Researcher: A glutamate on one of the target's helices sits against the nanobody's CDR2 loop. The target is a LytR/CpsA/Psr regulator C-terminal domain-containing protein from an unclassified Pseudonocardia.

Target sequence: MQVVNASSRSGLAGEVSETLNSLGFDVGEPESADQPTTETVIRFSPDQAAAAEVLRATVPSASEVPDPGSTNVLQLVLGQSFDDVVRAPSEPIALAAPTTEASAEPAVTCT

Starting nanobody: QVQLVESGGGSVQPGESLRLSCQASGRDFDRIRVAWYRQAPGKQRELVARIGSIHLIIYGDSAWGRFTISRDNTRNTVYLQMTSLNVEDTAVYYCNGGEYNGNFYWETEDYWGRGTQVTVSS

Here is the predicted structure of the unmutated complex.
């Protein structure tokens, strides 16, 4: 995955990338956008939808934005709206296993 | 080189608040990340909160919504404001510091304080 700094704050994408690496994400080199943006978003291709859901749980301020014309895309864009907060779950992040219950565990499997 | 000293621990009742302090000695405090970890007896040490040199904050699940981390670079101190404490927060709280190497991401040269006891009991 890739982190893009669109927030005008220097060094932000680097620190976020380091943090995500320490949490188990495979993060490439951080990049800077040409222009700042307002929104903090997770852009993802259909084949990355499960990974995008895990990433949103880790960066709760981000909105998910599908990119259906792409493959192998997972990108965190840090806009001016980024609140500087990352949530580290108590369990290690696994892309396959915890796809179901990031925040909605009020007995959702009840009959 | 860098020494970390925790303070502010003590005994409180459930629902009360407590503020921990971690004071660093040494140079370049504004270039280190500082974290609070805690360890209850018989449990693994867990991250409570971390604050980076450029303001990125990480909260663990145990701290989410209840604890606030902050730093004061003029006093070389990091604070952990704990609110709505419950008995499960009883642990030794450790301050941890690490230097940023400046290339990719953090290199792990860690500094640990001695810990401060927090006890929440009714």
């Amino acid at each position: 995955m890739q982190v893009v700094n669109a927030s005008s704050r220097s060094g932000l994408a680097g620190e976020v990338s380091e943090t995500l690496n320490s949490l188990g994400f495979d993060v490439g080199e951080p990049e800077s956008a040409d222009q700042p943006t307002t929104e903090t978003v997770i852009r993802f291709s259909p084949d990355q939808a499960a990974a995008a859901e895990v990433l949103r749980a880790t960066v709760p301020s981000a909105s998910e934005v599908p990119d259906p014309g792409s493959t192998n895309v997972l990108q965190l864009v840090l806009g001016q709206s980024f609140d500087d907060v990352v949530r580290a779950p108590s369990e290690p992040i696994a892309l396959a296993a915890p796809t179901t219950e990031a925040s909605a565990e009020p007995a959702v499997t009840c009959t | 080189q860098v020494q970390l000293v925790e303070s502010g621990g003590g005994s409180v009742q459930p629902g009360e608040s407590l503020r921990l302090s971690c004071q660093a000695s040494g140079r370049d405090f504004d270039r280190i990340r500082v974290a609070w970890y805690r360890q209850a007896p018989g449990k693994q040490r867990e991250l409570v909160a971390r604050i980076g040199s450029i303001h990125l904050i990480i909260y663990g699940d145990s701290a989410w919504g209840r604890f606030t981390i902050s730093r004061d670079n003029t006093r070389n101190t990091v604070y952990l404001q704990m609110t709505s404490l419950n008995v499960e927060d009883t642990a030794v709280y450790y301050c941890n510091g690490g230097e940023y190497n400046g290339n990719f991401y953090w290199e792990t040269e860690d500094y640990w304080g001695r810990g401060t006891q927090v006890t929440v009991s009714s």

How do they meet?

Modeller: That glutamate is Glu15, numbering each chain sequentially rather than by an antibody scheme. Binder residues 57 to 59 pair backbones with the target's strand around Val86, while CDR3 touches target Glu18. These structures and binding effects are computed, not measured, and may be mistaken. Each mutant is compared with the reference, the best design so far.

Researcher: Does E107H outperform the reference?

Modeller: No, predicted performance is on par. Neither side chain at this CDR3 position makes lasting contact with the target.

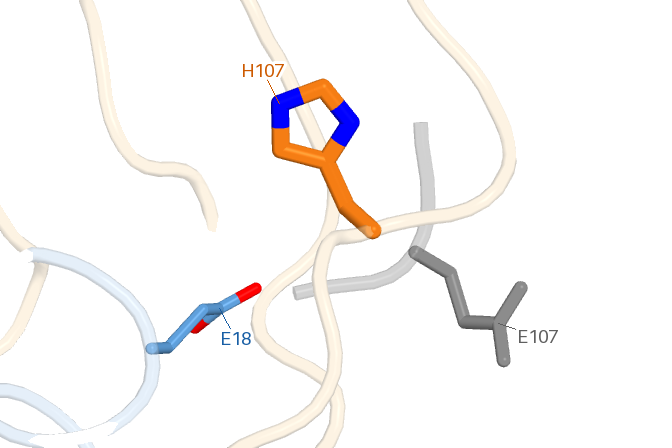
E107H near Glu18, with the old side chain gray, the new one orange and target residues blue. Only one of the repeated predictions is pictured each time, with dashes for its possible hydrogen bonds; the text counts only contacts that most of the models share.

Researcher: Is Y100W positive, negative or null for affinity?

Modeller: Null, the prediction says. The larger CDR3 ring reaches target Glu18, where tyrosine has no stable contact, and binder Ile58 picks up target Ala88, without evident benefit.

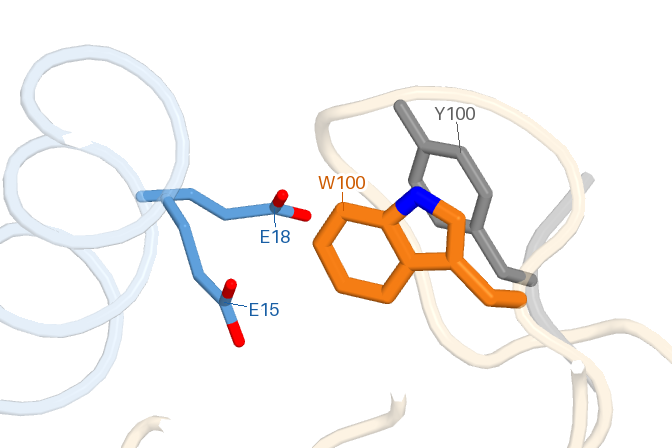
Y100W with target Glu15 and Glu18, the old binder overlaid on the new pose.

Researcher: With I58R, would the binder hold on more firmly?

Modeller: No, far less firmly, as modelled. Ile58 rests against target Thr19, whereas the arginine mutant finds no reliable pose. A long, charged side chain probably fits poorly between helix and strand.

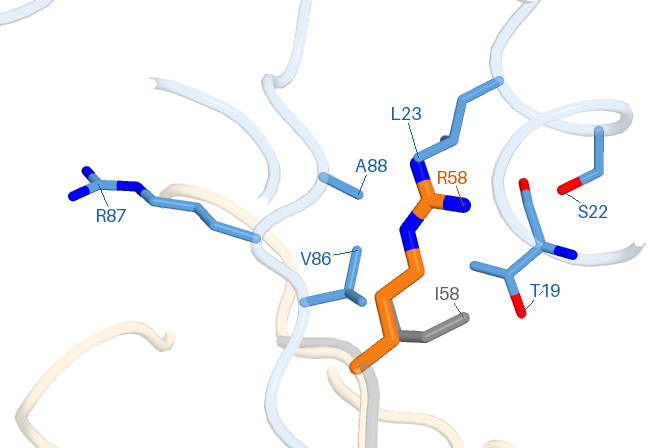
I58R overlaid on the earlier pose, near target Thr19, Leu23 and Val86.

Researcher: Is S53L expected to increase affinity?

Modeller: No change is expected. Serine and leucine both only graze target Glu15. Binder Arg50 gains a salt bridge to target Glu18 and Ile58 meets target Val86, to no apparent advantage.

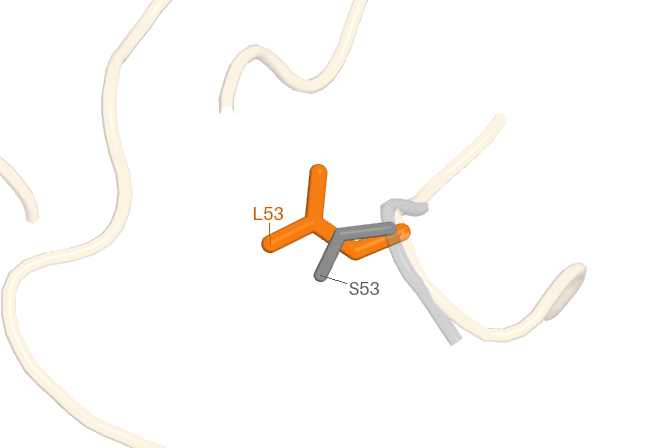
S53L, with no target residue close enough to draw.

Researcher: Does R50E beat the reference?

Modeller: No, they are predicted to be level. Arg50 in CDR2 only brushes target Thr19, so reversing its charge seems to forfeit little.

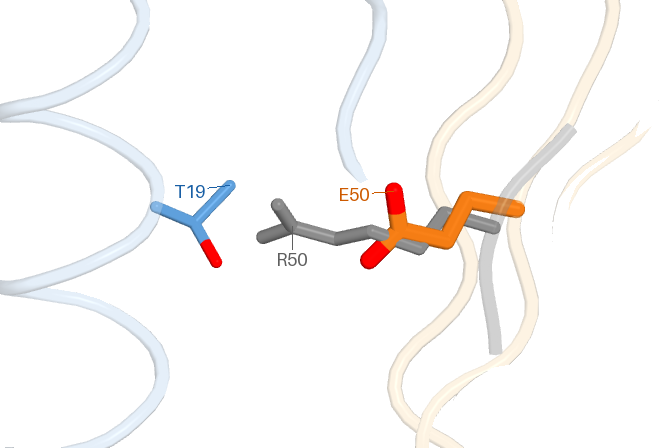
R50E beside target Thr19.

Researcher: How would you rate I58L?

Modeller: Positive, by prediction, and it becomes the reference. Leucine keeps target Thr19 and adds Leu23, Val86, Arg87 and Ala88. Branching farther from the backbone, it probably fills this largely hydrophobic groove better, although binder Asp61 loses its contact with target Pro89 and its hydrogen bond to Ser90.

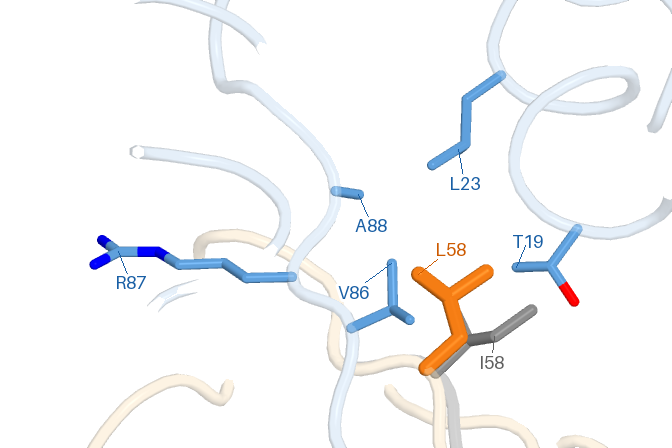
I58L among target Thr19, Leu23, Val86, Arg87 and Ala88.

Researcher: Would W106I tighten the grip?

Modeller: No, the modelled grip is about as firm as before. The CDR3 tryptophan's contact with target Glu18 disappears, as does binder Tyr100's hydrogen bond to Glu15, suggesting both are dispensable.

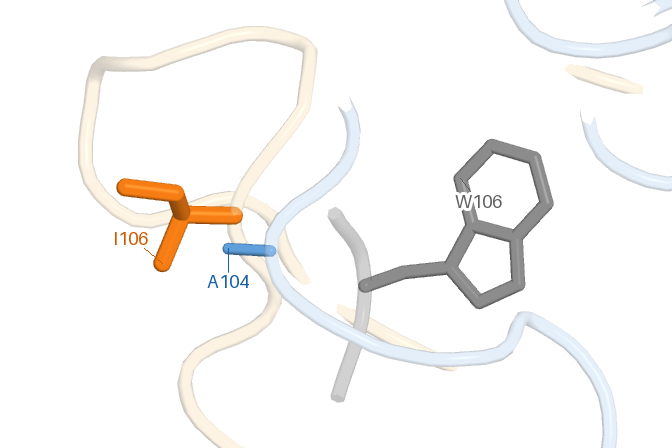
W106I near target Ala104, the old binder overlaid on the new pose.

Researcher: Should G52Y raise affinity?

Modeller: No, a decrease is expected. Glycine hardly reaches target Glu15, while tyrosine hydrogen-bonds to Thr19. The contacts don't explain the loss; perhaps the ring crowds CDR2, or the loop needs glycine's flexibility.

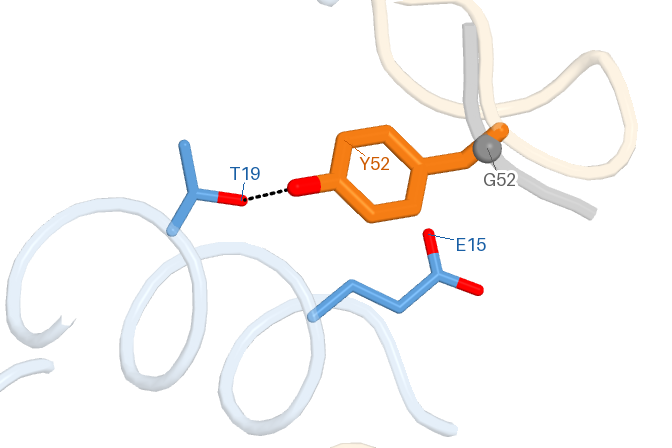
G52Y with target Glu15 and Thr19.

Researcher: Is L56D+Y59I better than the reference?

Modeller: No, it is predicted to be far worse, with no dependable pose. In the reference, Leu56 nestles against target Glu15, Val16, Phe82 and Asp84, while Tyr59 covers Val85 and bonds through its backbone to Val86 and Ala88. Aspartate could be repelled by the acidic neighbours, and isoleucine lacks the broad ring, but their effects can't be separated.

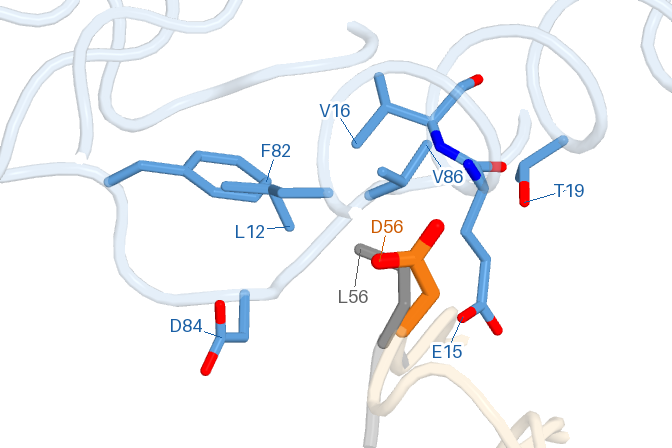
L56D from the double mutant, overlaid on the earlier pose near target Glu15, Val16, Phe82 and Asp84.

Researcher: What is the verdict on F104Y?

Modeller: Most likely null for predicted affinity. Phenylalanine leans on target Glu18 and tyrosine makes no persistent contact, so this CDR3 interaction appears to count for little.

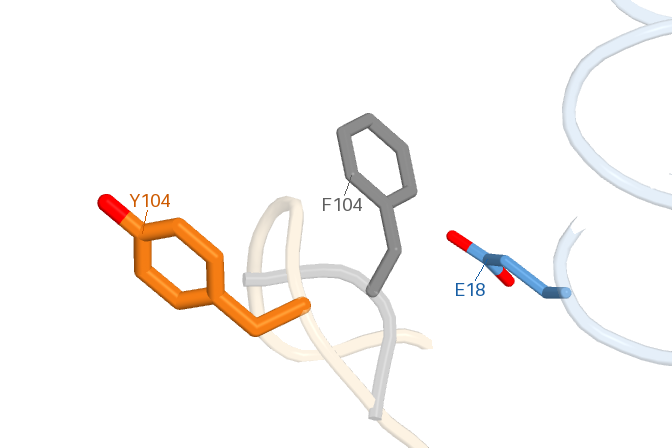
F104Y beside target Glu18.

Researcher: Would I57K make the binder hold more firmly?

Modeller: Yes, more firmly in the prediction, and the reference now includes it. Both residues make the same backbone hydrogen bonds to target Asp84 and Val86. Binder Ile54 gains a backbone hydrogen bond to target Glu15, while Tyr100 loses its bond there. Lysine's positive charge may suit this acidic surface, though no salt bridge appears.

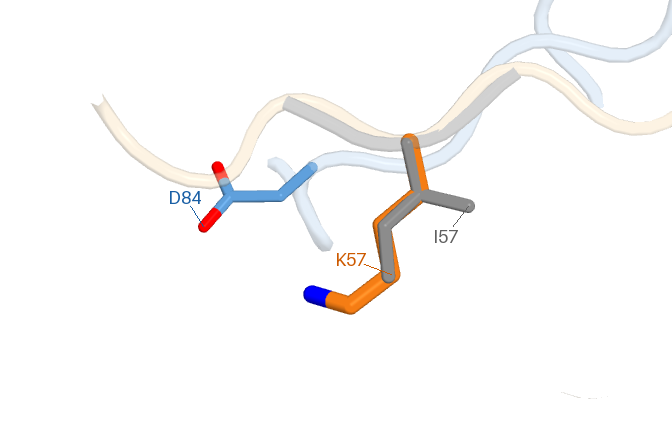
I57K beside target Asp84.

Researcher: Do you expect higher affinity from S53Q?

Modeller: No change is expected. Where serine skims target Glu15, the backbone of Gln53 now hydrogen-bonds to it, as does that of binder Leu56. These bonds alone seem insufficient.

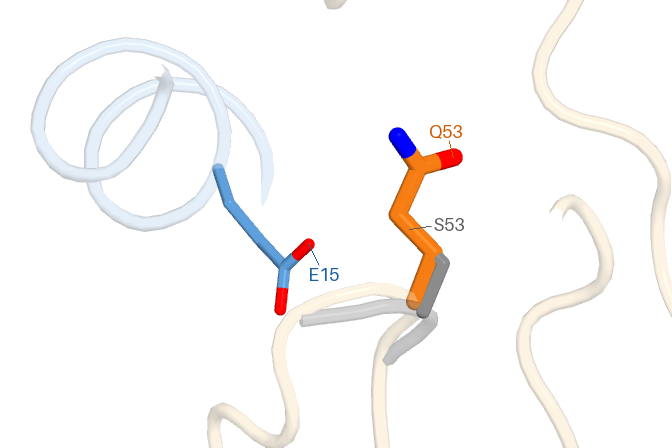
S53Q beside target Glu15.

Researcher: Does L58E surpass the reference?

Modeller: No, it is predicted to underperform. Glutamate keeps target Thr19 and Ala88 but gives up Leu23, Val86 and Arg87. Binder Arg50 also loses a hydrogen bond to Thr19, and new bonds from binder Ser53 and Asp61 don't compensate. As with arginine, charge appears unwelcome in this groove.

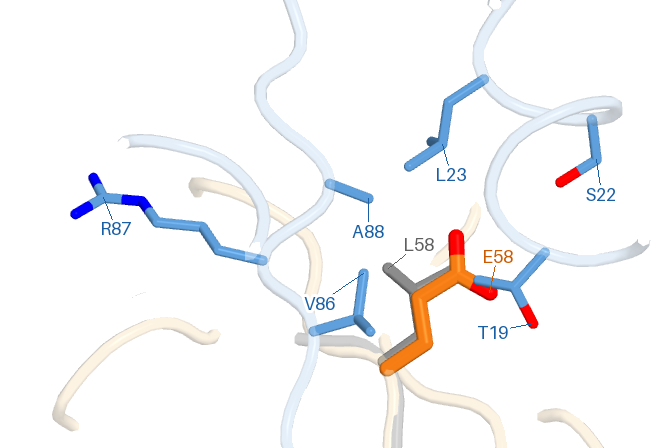
L58E among target Thr19, Leu23, Val86 and Ala88.

Researcher: How does Y100W rate on the current reference?

Modeller: The prediction is null again. Tyrosine lightly touches target Glu15 and Glu18, and tryptophan settles against neither, so the extra bulk seems unused.

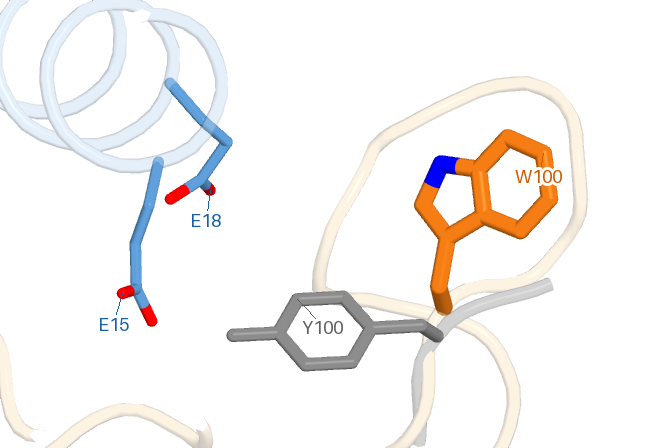
Y100W with target Glu15 and Glu18.

Researcher: Would E107H give a firmer hold in this background?

Modeller: No, the computed hold is about the same. Neither residue engages the target, which presumably explains why removing the negative charge matters little.

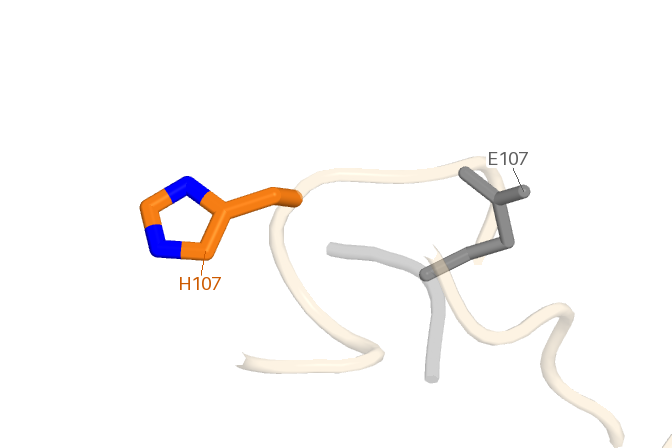
E107H, the old binder overlaid on the new pose, with no target residue close enough to draw.

Researcher: Is S53Q+L56I expected to increase affinity?

Modeller: Yes, an increase is expected, and both mutations join the reference. Ile56 keeps target Glu15, Val16 and Asp84 and trades Phe82 for Leu12. The backbones of Gln53 and Ile56 hydrogen-bond to Glu15, and binder Phe104 reaches target Pro30. S53Q alone makes those bonds without a gain, which points to isoleucine's fit against the helix, either by itself or together with glutamine.

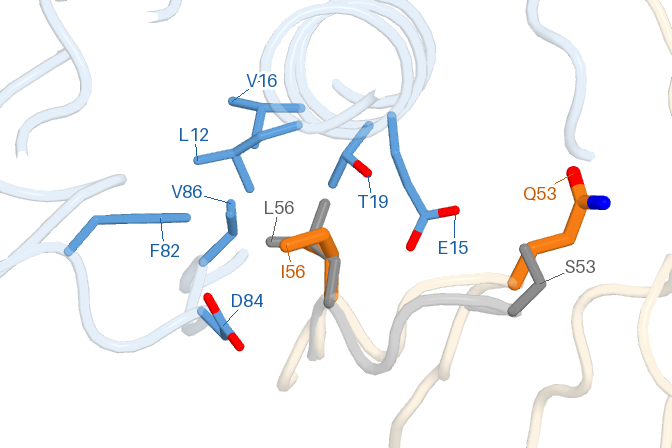
L56I and S53Q, with target Leu12, Glu15, Val16, Phe82 and Asp84.

Researcher: Does N103D improve on the reference?

Modeller: No, the two are predicted to be on par. Asparagine and aspartate both stay clear of the target, so the added CDR3 charge probably goes unfelt.

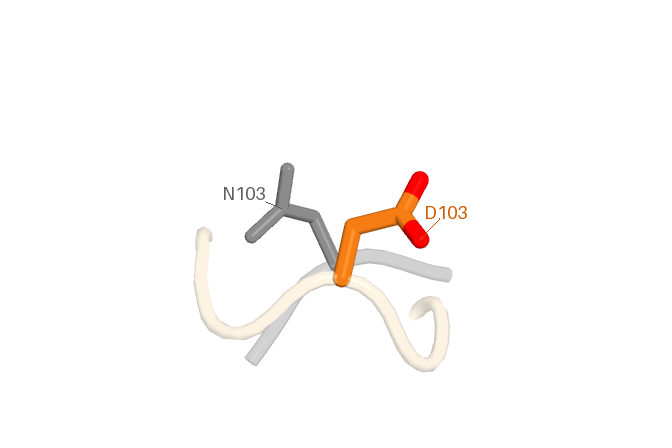
N103D, with no target residue close enough to draw.

Researcher: Is Y105F positive, negative or null?

Modeller: Null, as modelled. Tyrosine rests on target Asn21 and hydrogen-bonds to the Val27 backbone. Phenylalanine, lacking the hydroxyl, lies against Glu18 instead, apparently an even exchange.

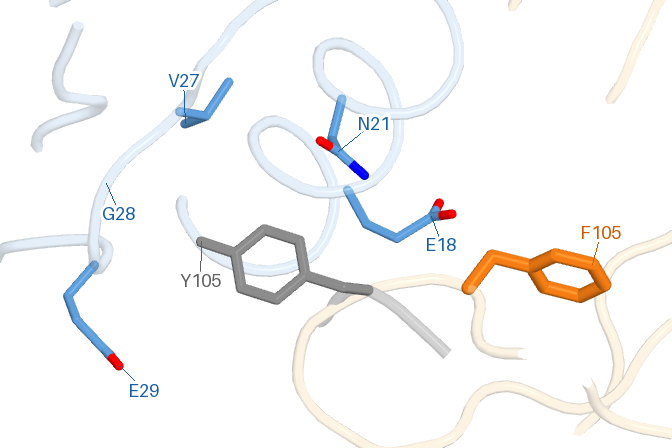
Y105F near target Glu18, Asn21 and Val27.

Researcher: Which design is best overall?

Modeller: The one carrying S53Q+L56I+I57K+I58L, all in CDR2. It is predicted to bind far better than the start, with moderate confidence in the interface.

Final nanobody: QVQLVESGGGSVQPGESLRLSCQASGRDFDRIRVAWYRQAPGKQRELVARIGQIHIKLYGDSAWGRFTISRDNTRNTVYLQMTSLNVEDTAVYYCNGGEYNGNFYWETEDYWGRGTQVTVSS

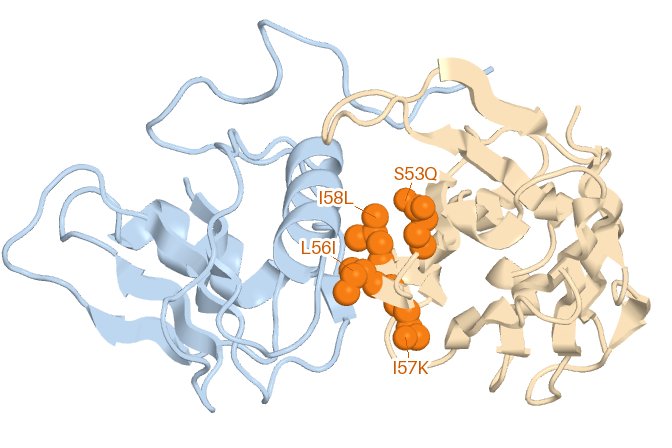
The final complex, target pale blue and binder pale orange, with mutated side chains as orange spheres.

Researcher: What does this target want from a binder?

Modeller: The predictions favor a CDR2 that pairs with the target's backbone at Asp84, Val86 and Ala88 while offering its own backbone to Glu15. At binder position 58 they favor leucine, filling the groove by target Thr19, Leu23 and Val86. At 56 they favor a hydrophobic side chain against Leu12 and Val16, with isoleucine doing best alongside Gln53. At 57, near target Asp84, lysine is preferred to isoleucine.

Binder Tyr59 and framework Trp64 cover target Val85, and Asp61 forms a salt bridge with Arg87, though their individual contributions are untested. The CDR3 mutations tried make little predicted difference. The predictions argue against either charge at 58, a bulky ring replacing Gly52, and the combination L56D+Y59I.